The target was a DUF424 domain-containing protein from Parvarchaeum; DUF marks a domain of unknown function, and the sequence used here may be one domain of a longer protein. The binder was a nanobody, a single antibody domain of 126 residues that reaches its target mainly through three loops, CDR1, CDR2 and CDR3.

Target sequence: MAFSMKIHNKGESNEIIAVCDSALLGKTLNDDEKEIEFLVSPDFYGNETLEWDEIKIALIRGSNINIIGNDVVELASKEGIINQNNTIDINGIKHAQVYVI

Starting nanobody sequence: EVQLQASGGGLVQAGGSLRLSCAASGRDFSTYNMAWFRQAPGKEREFVTAIRGPGGMKSYTDSVKGRFTISRDNAKNTVYLEMNSLKPEDTAVYYCATKTEPRLNARFDADEVDYWGQGTQVTVSS

The two are predicted to dock like this:
């Protein structure tokens, strides 16, 4: 399993850690029922091949996260980083966000 | 406070195209969720399309999917609506809108809007 990560506005209050399953990079996810069109853009998610252990540390330390992919969402859920209230399904692909208020 | 300025409306024949623009104030535009709503005469304001800040998820109501495209330019603090294959039923005042708090889905309803822009009239003649 491989992941891509990009950290936006690193060190600032609006920092966002964006992670996706690497296999999703560049794909457009469409869910007609939910009226969703979602490009898994390398501009937002990076273009890398990383292991979970490096991703996990960033997600645990980060306040604002945006993740997409069944693998990253499952692993983040097992670590307690996200829960079902933070998760949406886009045509079979899970997506989650957590923001600290 | 976010200020929104919509432009680009006008009169166009059916089958034609228009491009609406909405310039936004604010330092954190890239995190704002942006949407277009419209209000036809005698009807309530209705959702048309949205684009989420982080990650760029988009949503379209069924009646415009395939004809309208929402996009954003974070460097210019601007959201756009490309309107193609226009129909008389698209005649309305179009409003840009912002929800500044994070969202899981791109779409937000009119009662959830934080800031509204002034409307721009789009008229599609047969």
């Amino acid at each position: 399993m491989a992941f891509s990560m990009k950290i936006h506005n690193k060190g600032e209050s609006n920092e966002i850690i964006a992670v996706c399953d690497s296999a999703l990079l560049g794909k457009t996810l469409n869910d007609d029922e939910k009226e969703i069109e979602f490009l898994v853009s390398p501009d937002f998610y990076g273009n890398e091949t990383l292991e979970w252990d490096e991703i996990k540390i960033a997600l645990i330390r980060g306040s604002n996260i945006n993740i997409i992919g069944n693998d990253v969402v499952e692993l983040a859920s097992k670590e307690g980083i996200i829960n079902q209230n933070n998760t949406i399904d886009i045509n079979g692909i899970k997506h989650a966000q957590v923001y600290v208020i | 406070e976010v200020q929104l300025q919509a432009s680009g409306g006008g009169l166009v024949q059916a089958g034609g195209s228009l491009r609406l623009s909405c310039a936004a104030s604010g330092r954190d535009f890239s995190t704002y969720n942006m949407a277009w709503f419209r209000q036809a005469p005698g009807k309530e304001r209705e959702f048309v399309t949205a684009i989420r800040g982080p990650g760029g998820m988009k949503s379209y109501t069924d009646s415009v999917k395939g004809r309208f495209t929402i996009s954003r330019d974070n460097a210019k603090n601007t959201v756009y609506l490309e309107m193609n294959s226009l129909k008389p039923e698209d005649t309305a005042v179009y409003y840009c809108a912002t929800k500044t708090e994070p969202r899981l889905n791109a779409r937000f309803d009119a009662d959830e809007v934080d800031y509204w822009g002034q409307g721009t009239q789009v008229t599609v003649s047969s």

Residues are numbered sequentially along each chain, so the nanobody positions do not follow a standard antibody scheme.

The site on the target was built largely from strands. Ile16, Ile36, Phe38 and Ile88 offered nonpolar surface, with Phe44 from a helix and Tyr99 and Ile101 from a loop adding to it. Around this greasy ground lay polar and charged groups: Asp32 and Glu35 were acidic, Lys34 was basic, and Asn86, His95 and Gln97 could form hydrogen bonds. A binder here had to satisfy both kinds of surface.

Every structure described below, and every gain, loss or neutral result, is a computed estimate and not a measurement. Each round made its substitutions in the incumbent, the best design so far, and a variant became the new incumbent only if it was predicted to be better.

## Round 1: positions 52, 54 and 105

Three substitutions were made together: glutamine in place of Arg52, leucine in place of Pro54, and tyrosine in place of Asn105. In the starting nanobody, Arg52 in CDR2 hydrogen-bonded to the target's His95 and packed against it. Pro54, also in CDR2, lay against the target's Ile16 and Tyr99, while Asn105 in CDR3 rested on Ile36.

Predicted affinity increased by a large margin, and the triple variant became the incumbent. Gln52 now hydrogen-bonded to the target's Gln97. Leu54 kept Ile16 and Tyr99 and added Phe44. The side chain of Tyr105 hydrogen-bonded to the backbone of Asn86 and Gln97 and packed against Ile88, His95 and Gln97. Nearby, Leu104 gained a backbone hydrogen bond to Gln97 but lost some of its packing, and Arg103 moved the other way, giving up its backbone bond to Gln97 for packing on Gln97 and Tyr99. A likely reason is that leucine and tyrosine cover more nonpolar surface than the residues they replaced, though the three substitutions share the credit.

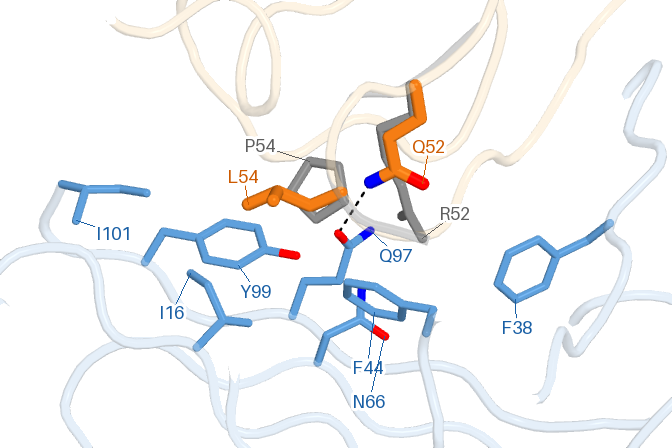
Close-up of leucine in place of Pro54 and glutamine in place of Arg52, with the old side chains in gray, the new ones in orange and target residues including Ile16, Phe44, Gln97 and Tyr99 in blue. In every panel, a dashed line is a polar contact in that particular model; the discussion ignores those that don't recur across predictions.

## Round 2: positions 54 and 107

This round put arginine in place of Leu54 and phenylalanine in place of Arg107. Leu54 was the CDR2 residue packed among the target's Ile16, Phe44 and Tyr99. Arg107, in CDR3, formed a salt bridge with the target's Glu35.

The pair was expected to hurt binding badly, and the incumbent stayed. The model could not place this variant reliably on the target, so there were no new contacts to read. The charges offer a plausible reason: one substitution brought a positive charge to a nonpolar patch, and the other removed a positive charge from beside an acid.

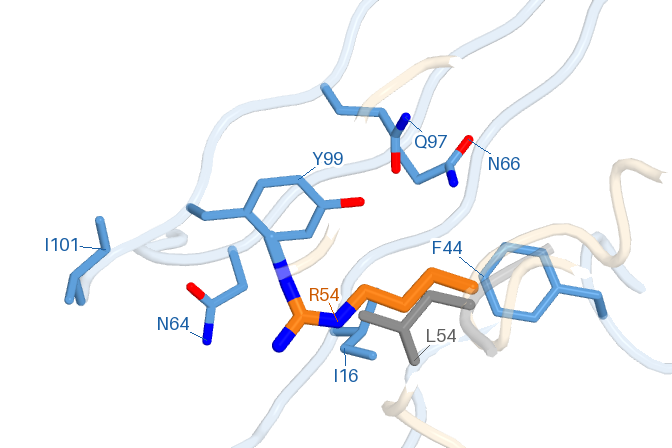
Close-up of arginine in place of Leu54, with target residues including Ile16, Phe44 and Tyr99.

## Round 3: positions 55 and 57

Here leucine went in place of Gly55 and arginine in place of Met57, both in CDR2. Gly55 made only slight contact with the target's Phe38, Leu39, Phe44 and Asn66. Met57 packed against Ile36 and Phe38.

The predicted effect was strongly negative, so the incumbent was kept. Again the computed complex was too uncertain to show what the new side chains did. Arginine's charge probably suited Ile36 and Phe38 less well than methionine's nonpolar chain, but the round cannot separate that from the effect of adding bulk at Gly55.

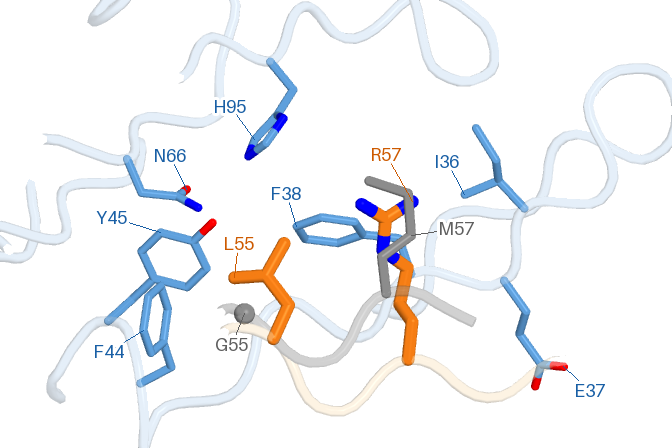
Close-up of arginine in place of Met57 and leucine in place of Gly55, with target residues including Ile36, Phe38 and Phe44.

## Round 4: positions 31, 104 and 105

The substitutions were valine in place of Thr31, isoleucine in place of Leu104 and proline in place of Tyr105. Thr31, in CDR1, sat at the edge of the interface with only a light touch on the target's Ile101. Leu104 supplied the backbone hydrogen bond to Gln97, and Tyr105 held its hydrogen bonds to the backbone of Asn86 and Gln97 along with its packing on Ile88, His95 and Gln97.

Predicted affinity fell sharply, and the incumbent stood. No dependable binding arrangement emerged from the model. The loss of the aromatic ring at position 105 is a reasonable suspect, although the other two changes cannot be cleared.

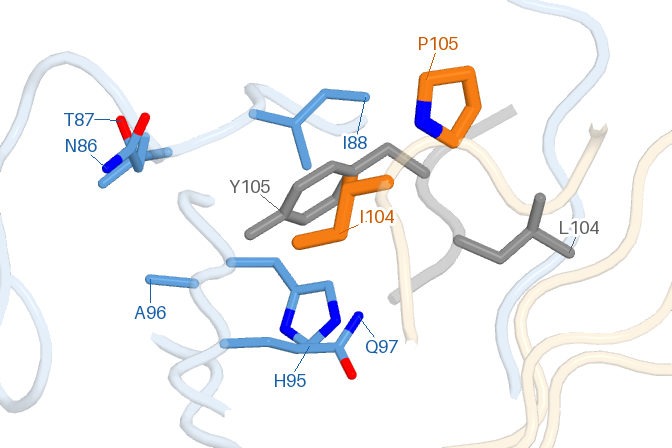
Close-up of proline in place of Tyr105 and isoleucine in place of Leu104, with target residues including Asn86, Ile88, His95 and Gln97.

## Round 5: positions 58, 103 and 105

Valine replaced both Lys58 and Arg103, and glutamine went in place of Tyr105. Lys58, in CDR2, paired backbone to backbone with the target's Glu37. Arg103 lay against Gln97 and Tyr99, and Tyr105 made the contacts described in the previous round.

This combination was expected to be much worse than the incumbent, which was retained. The predicted position of the binder was not trustworthy, so the replacements' contacts are unknown. Glutamine can form hydrogen bonds, but it lacks the ring that tyrosine laid on Ile88, which may account for part of the loss.

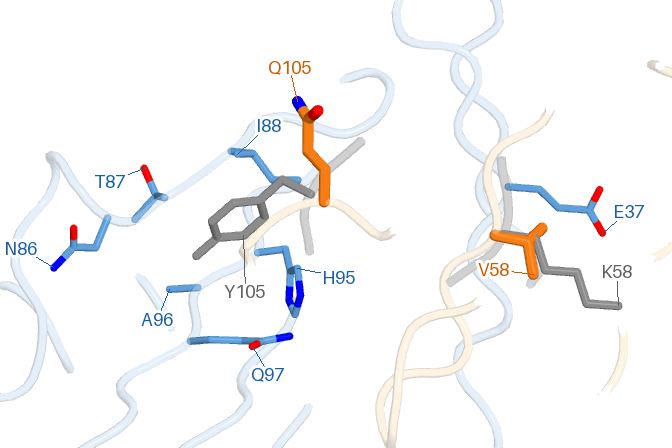
Close-up of glutamine in place of Tyr105 and valine in place of Lys58, with target residues including Glu37, Asn86, Ile88 and Gln97.

## Round 6: positions 55, 56 and 102

This round tested serine in place of Gly55, phenylalanine in place of Gly56 and glycine in place of Pro102. The two CDR2 glycines made only slight contact, Gly55 with the target's Phe38, Leu39, Phe44 and Asn66, and Gly56 with Phe38. Pro102, in CDR3, packed against Tyr99 and Ile101.

The predicted effect was negative and large; the incumbent remained. Ser55 did pack against Phe38 and Phe44, but Phe56 found no lasting partner on the target, and Gly102 kept only a faint contact with Tyr99. Leu54 picked up His8 but lost Tyr99, Gln52 lost its hydrogen bond to Gln97, and Tyr105 lost the one to the backbone of Asn86. Arg103 and Leu104 each gained a contact, with Gln97 and Asn86 respectively. One likely cost was the removal of proline's nonpolar side chain from beside Tyr99 and Ile101.

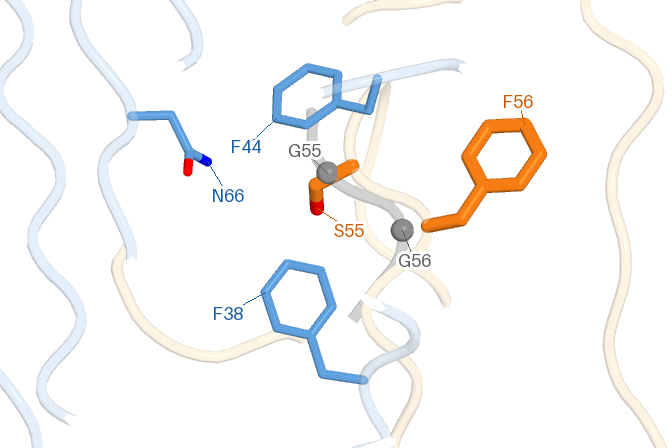
Close-up of serine in place of Gly55 and phenylalanine in place of Gly56, with the target's Phe38, Phe44 and Asn66.

## Round 7: positions 52, 54 and 58

Three conservative substitutions were combined in CDR2: asparagine in place of Gln52, valine in place of Leu54 and arginine in place of Lys58. Gln52 hydrogen-bonded to the target's Gln97, Leu54 packed against Ile16, Phe44 and Tyr99, and Lys58 paired through its backbone with Glu37.

Mild as they looked, the changes were predicted to weaken binding greatly, and the incumbent held. The model gave no reliable view of the new interface. Asparagine and valine are both shorter than the residues they replaced and may have left gaps. Why arginine should matter at position 58, where the charge was preserved, is not explained.

## Round 8: positions 54, 56 and 107

Methionine went in place of Leu54, alanine in place of Gly56 and tyrosine in place of Arg107. The old residues were, in turn, the nonpolar contact with the target's Ile16, Phe44 and Tyr99; a glycine close to Phe38; and the salt-bridge partner of Glu35.

Predicted affinity decreased by a wide margin, leaving the incumbent in place. Once more the variant's placement was too doubtful to interpret. Methionine is nonpolar like leucine, so the clearest chemical loss was the positive charge opposite Glu35.

## Round 9: positions 31, 55 and 59

The substitutions were alanine in place of Thr31, proline in place of Gly55 and arginine in place of Ser59. Thr31 and Gly55 had only slight contacts with the target. Ser59, in CDR2, used its side chain to hydrogen-bond to the backbone of Glu35.

The trio was expected to hurt considerably, and the incumbent was unchanged. There were gains: Pro55 packed against the target's Phe38 and Phe44, Arg59 hydrogen-bonded to the backbone of Lys34 and packed against Ile36, and the binder's Tyr60 paired with Glu35 backbone to backbone. However, Leu54 lost Ile16, Phe44 and Tyr99 altogether. That lost nonpolar packing probably outweighed the new contacts.

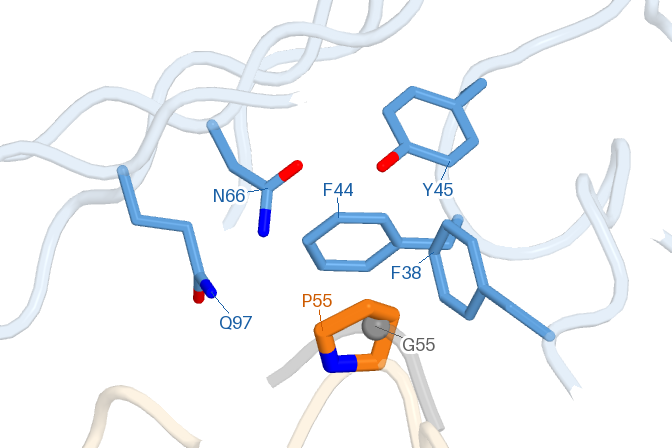
Close-up of proline in place of Gly55, with target residues including Phe38, Phe44 and Asn66.

## Round 10: positions 103 and 108

Glycine went in place of Arg103 and methionine in place of Phe108, both in CDR3. Arg103 packed against the target's Gln97 and Tyr99. Phe108 had no lasting contact with the target.

The predicted effect was positive and plain, though smaller than the gain in Round 1, and this variant became the incumbent. Gly103 made only slight contact with Gln97 and Tyr99, and Met108 still made none. The changes showed in their neighbors: Leu104 now packed against Asn86 and Ile88, and Tyr105 added Ile36. In exchange, Gln52 lost its hydrogen bond to Gln97, and Tyr105 lost its bond to the backbone of Asn86 and its packing on His95. Removing the bulky arginine may have let the neighboring side chains settle on nonpolar surface, but the part played by Met108 was not isolated.

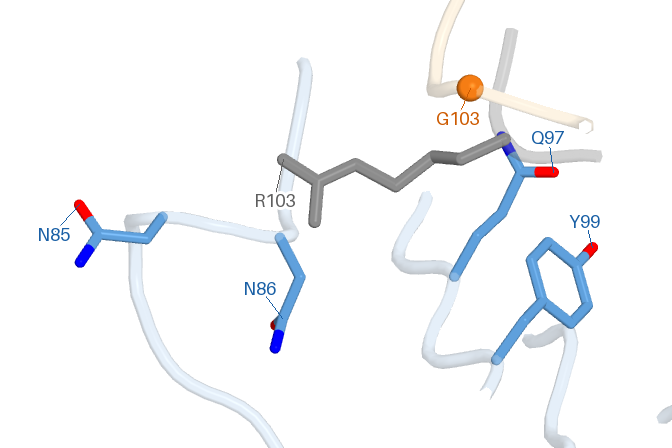
Close-up of glycine in place of Arg103, with the target's Asn85, Asn86, Gln97 and Tyr99.

## Round 11: positions 54, 59 and 102

Asparagine went in place of Leu54, arginine in place of Ser59 and methionine in place of Pro102. In the new incumbent, Leu54 packed against the target's Ile16 and Tyr99, Ser59 hydrogen-bonded to the backbone of Glu35, and Pro102 lay against Tyr99 and Ile101.

A large drop in affinity was predicted, so the incumbent carried on. The model could not settle the variant's position on the target. A polar asparagine is a poor match for the surface that leucine had covered, which makes it one probable contributor.

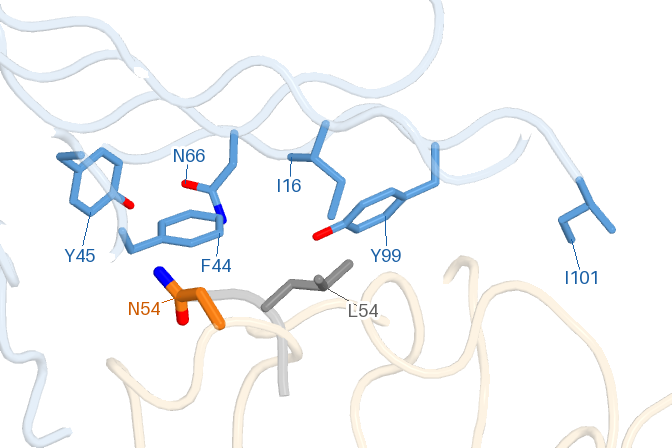
Close-up of asparagine in place of Leu54, with target residues including Ile16, Phe44 and Tyr99.

## Round 12: positions 104 and 105

Phenylalanine replaced two neighbors in CDR3, Leu104 and Tyr105. Leu104 packed against the target's Asn86 and Ile88 and made a backbone hydrogen bond to Gln97. Tyr105 packed against Ile36 and Ile88.

The double substitution was expected to be far worse, and the incumbent was kept. Phe105 held the same two isoleucines as tyrosine had. Phe104 kept the backbone bond and Asn86 but exchanged Ile88 for Gln97. The larger ring may have fitted less well at position 104, yet these modest shifts do not explain so large a loss.

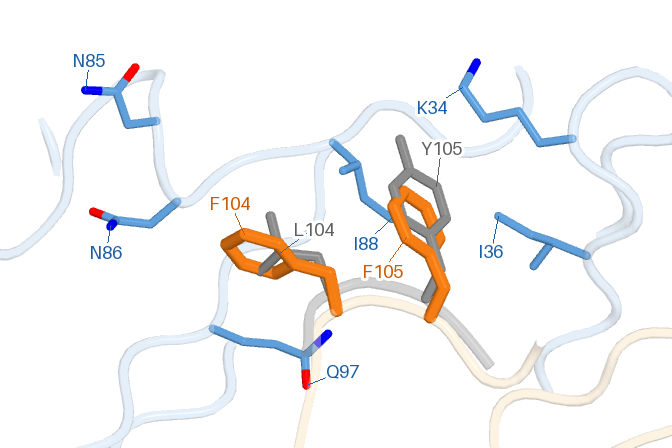
Close-up of phenylalanine in place of Leu104 and of Tyr105, with target residues including Ile36, Asn86, Ile88 and Gln97.

## Round 13: positions 58, 103 and 104

This round combined arginine in place of Lys58, arginine in place of Gly103 and isoleucine in place of Leu104. Lys58 paired with the target's Glu37 through its backbone and also packed against it. Gly103 sat lightly near Gln97 and Tyr99, and Leu104 had the contacts given in the previous round.

Predicted affinity decreased greatly, and the incumbent stayed. Arg58 preserved the backbone pairing but not the packing. Arg103 had only a slight contact with Gln97. Ile104 touched a wider set of target residues, Thr87, Ile88, His95, Ala96 and Gln97, but without the backbone hydrogen bond to Gln97, while Gly56 gained a backbone pairing with Leu39. The contacts alone do not account for the result.

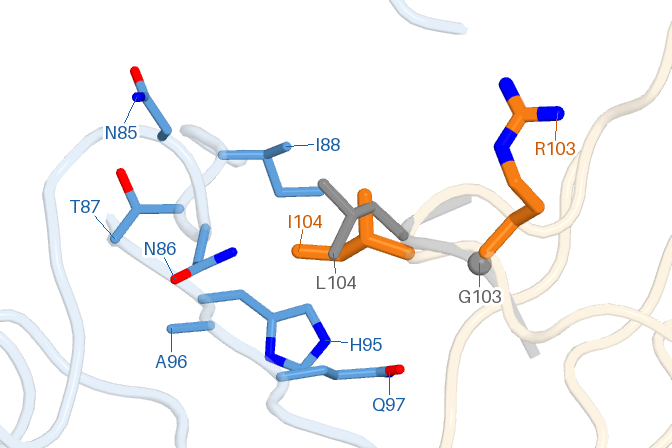
Close-up of isoleucine in place of Leu104 and arginine in place of Gly103, with target residues including Asn86, Ile88, His95 and Gln97.

## Round 14: positions 105 and 107

Phenylalanine went in place of Tyr105 and lysine in place of Arg107. Tyr105 packed against the target's Ile36 and Ile88, and Arg107 held its salt bridge with Glu35.

The predicted effect was neutral, and the incumbent was retained. Phe105 packed against the same isoleucines, and Lys107 formed the same salt bridge. The likely reason is that both substitutions preserved what mattered, an aromatic ring in one case and a positive charge in the other. The result also casts light on Round 12: if Phe105 was tolerable, suspicion there shifts toward Phe104, though not conclusively.

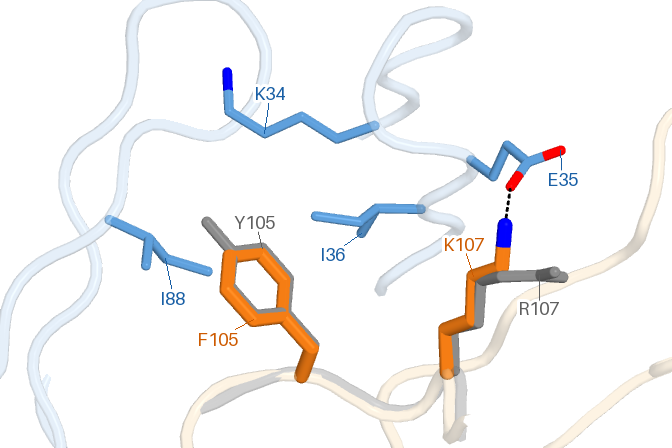
Close-up of phenylalanine in place of Tyr105 and lysine in place of Arg107, with the target's Lys34, Glu35, Ile36 and Ile88.

## Round 15: positions 55, 104 and 105

Alanine went in place of Gly55, phenylalanine in place of Leu104 and glycine in place of Tyr105. Gly55 was still a light neighbor of the target's Phe38, Leu39, Phe44 and Asn66. Leu104 and Tyr105 both packed against Ile88, with Leu104 also reaching Asn86 and Gln97 and Tyr105 reaching Ile36.

The combination was expected to hurt severely; the incumbent survived. Ala55 packed against Phe38 and Phe44, but Phe104 lost both Ile88 and the backbone hydrogen bond to Gln97, Gly105 had no lasting contact, and Leu54 lost Tyr99. With no side chain, glycine could not cover Ile36 and Ile88, a probable part of the cost.

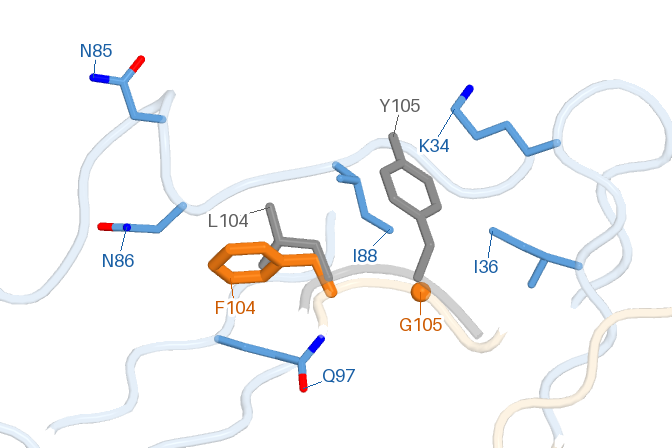
Close-up of phenylalanine in place of Leu104 and glycine in place of Tyr105, with target residues including Ile36, Asn86, Ile88 and Gln97.

## Round 16: positions 52, 54 and 105

Serine went in place of Gln52, tyrosine in place of Leu54 and aspartate in place of Tyr105. Gln52 now had only a slight contact with the target's Gln97. Leu54 packed against Ile16 and Tyr99, and Tyr105 against Ile36 and Ile88.

The predicted effect was heavily negative, and the incumbent did not change. No believable set of new contacts came out of the model. Aspartate brought a negative charge to a spot lined by two isoleucines, a likely source of trouble.

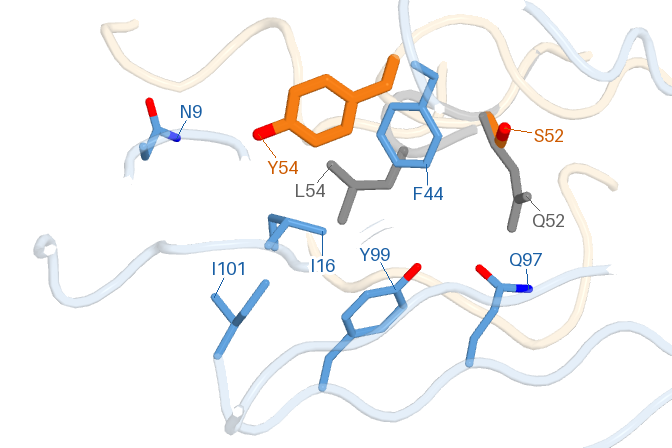
Close-up of tyrosine in place of Leu54 and serine in place of Gln52, the variant laid onto the earlier design's pose, with target residues including Ile16, Phe44, Gln97 and Tyr99.

## Round 17: positions 58, 59 and 103

The substitutions were arginine in place of Lys58, methionine in place of Ser59 and leucine in place of Gly103. Lys58 paired with and packed against the target's Glu37, Ser59 hydrogen-bonded to the backbone of Glu35, and Gly103 lay lightly beside Gln97 and Tyr99.

Binding was predicted to weaken greatly, so the incumbent stood. Arg58 kept its backbone pairing. Met59 packed against Ile36 but gave up the hydrogen bond, which its nonpolar side chain could not replace. Several hydrogen bonds appeared: from the backbone of Leu103 and from Gln52 to Gln97, from the backbone of Leu54 to Asn66, and between the backbones of Gly56 and Leu39. With so many gains, the contacts do not explain the poor result.

## Round 18: positions 59 and 104

Aspartate went in place of Ser59 and valine in place of Leu104. Ser59 was bonded to the backbone of the target's Glu35, and Leu104 combined packing on Asn86 and Ile88 with its backbone bond to Gln97.

Predicted affinity dropped steeply, and the incumbent was kept. The variant's arrangement on the target was left unresolved. Aspartate would have brought a negative charge close to the acidic Glu35, so repulsion is a fair inference, but valine's shorter side chain may also have contributed.

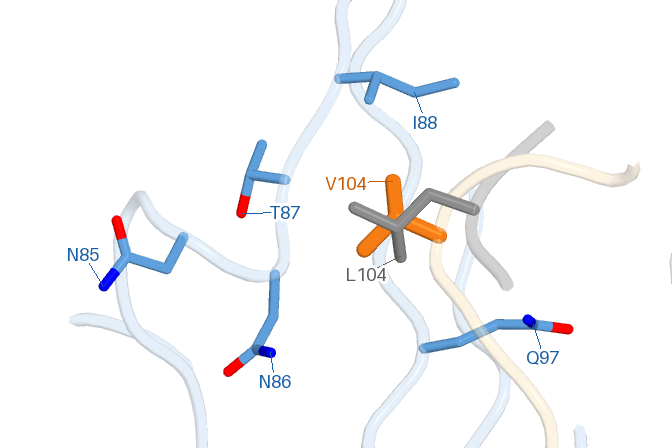
Close-up of valine in place of Leu104, with target residues including Asn86, Ile88 and Gln97.

## Round 19: positions 54, 57 and 107

Tyrosine went in place of Leu54, tryptophan in place of Met57 and asparagine in place of Arg107. Leu54 packed against the target's Ile16 and Tyr99, Met57 against Ile36 and Phe38, and Arg107 formed the salt bridge with Glu35.

The three together were expected to do serious harm, and the incumbent remained. Their contacts could not be read with any confidence. Asparagine carries no charge to pair with Glu35, which probably counted against the variant, while the two large aromatic residues remain possible contributors.

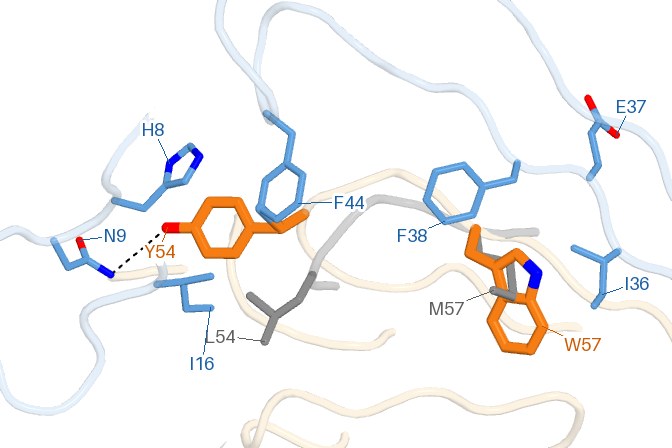
Close-up of tyrosine in place of Leu54 and tryptophan in place of Met57, with target residues including Ile16, Ile36, Phe38 and Phe44.

## The best design and its lessons

The overall best was the incumbent from Round 10. It differed from the starting nanobody by Gln52, Leu54, Gly103, Tyr105 and Met108, and its predicted affinity was much higher than the start's.

Best design sequence: EVQLQASGGGLVQAGGSLRLSCAASGRDFSTYNMAWFRQAPGKEREFVTAIQGLGGMKSYTDSVKGRFTISRDNAKNTVYLEMNSLKPEDTAVYYCATKTEPGLYARMDADEVDYWGQGTQVTVSS

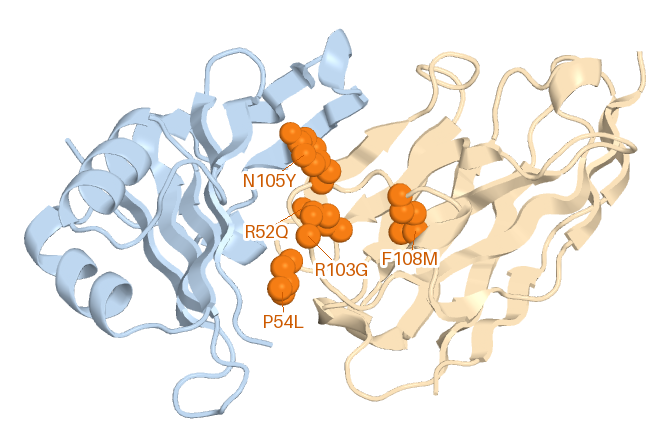
The whole final complex, with the target in pale blue, the binder in pale orange and the side chains that differ from the start shown as orange spheres.

The predictions favor a binder that lays nonpolar side chains on the target's greasy patch and places positive charge beside its acids. Position 54 carried leucine against Ile16 and Tyr99; arginine, asparagine, valine, methionine and tyrosine all appeared there only in losing combinations. Position 105 favored an aromatic ring over Ile36 and Ile88. Phenylalanine did as well as tyrosine when paired with Lys107, whereas proline, glutamine, glycine and aspartate came in variants that did much worse. Position 107 called for a positive charge facing Glu35: lysine was tolerated, but no round with an uncharged residue there held up.

Other positions deserve care, with more doubt because their substitutions were never tested alone. Leu104 is best left as it is, since isoleucine, valine and phenylalanine all featured in large losses. The same holds for Met57 against Ile36 and Phe38, Pro102 near Tyr99 and Ile101, and Ser59, whose side chain bonds to the backbone of Glu35. Lys58 is a puzzle: arginine kept the charge, and in some models the backbone pairing too, yet every combination containing it fared badly. Glycines at 55 and 56 also look worth keeping, and a small residue at 103 seems preferable to a bulky one.

What to avoid follows from this: charged or polar groups on the nonpolar patch, negative charge near Glu35, and extra bulk where glycine sits close to the target. New contacts alone are no guarantee, as several variants gained them and were still predicted to bind much less well. Two framework positions were never varied. Lys65 forms a salt bridge with the target's Asp32 and looks worth preserving, while Asp62 lies near Glu35 with the same charge, making it a reasonable place to test a neutral or positive residue.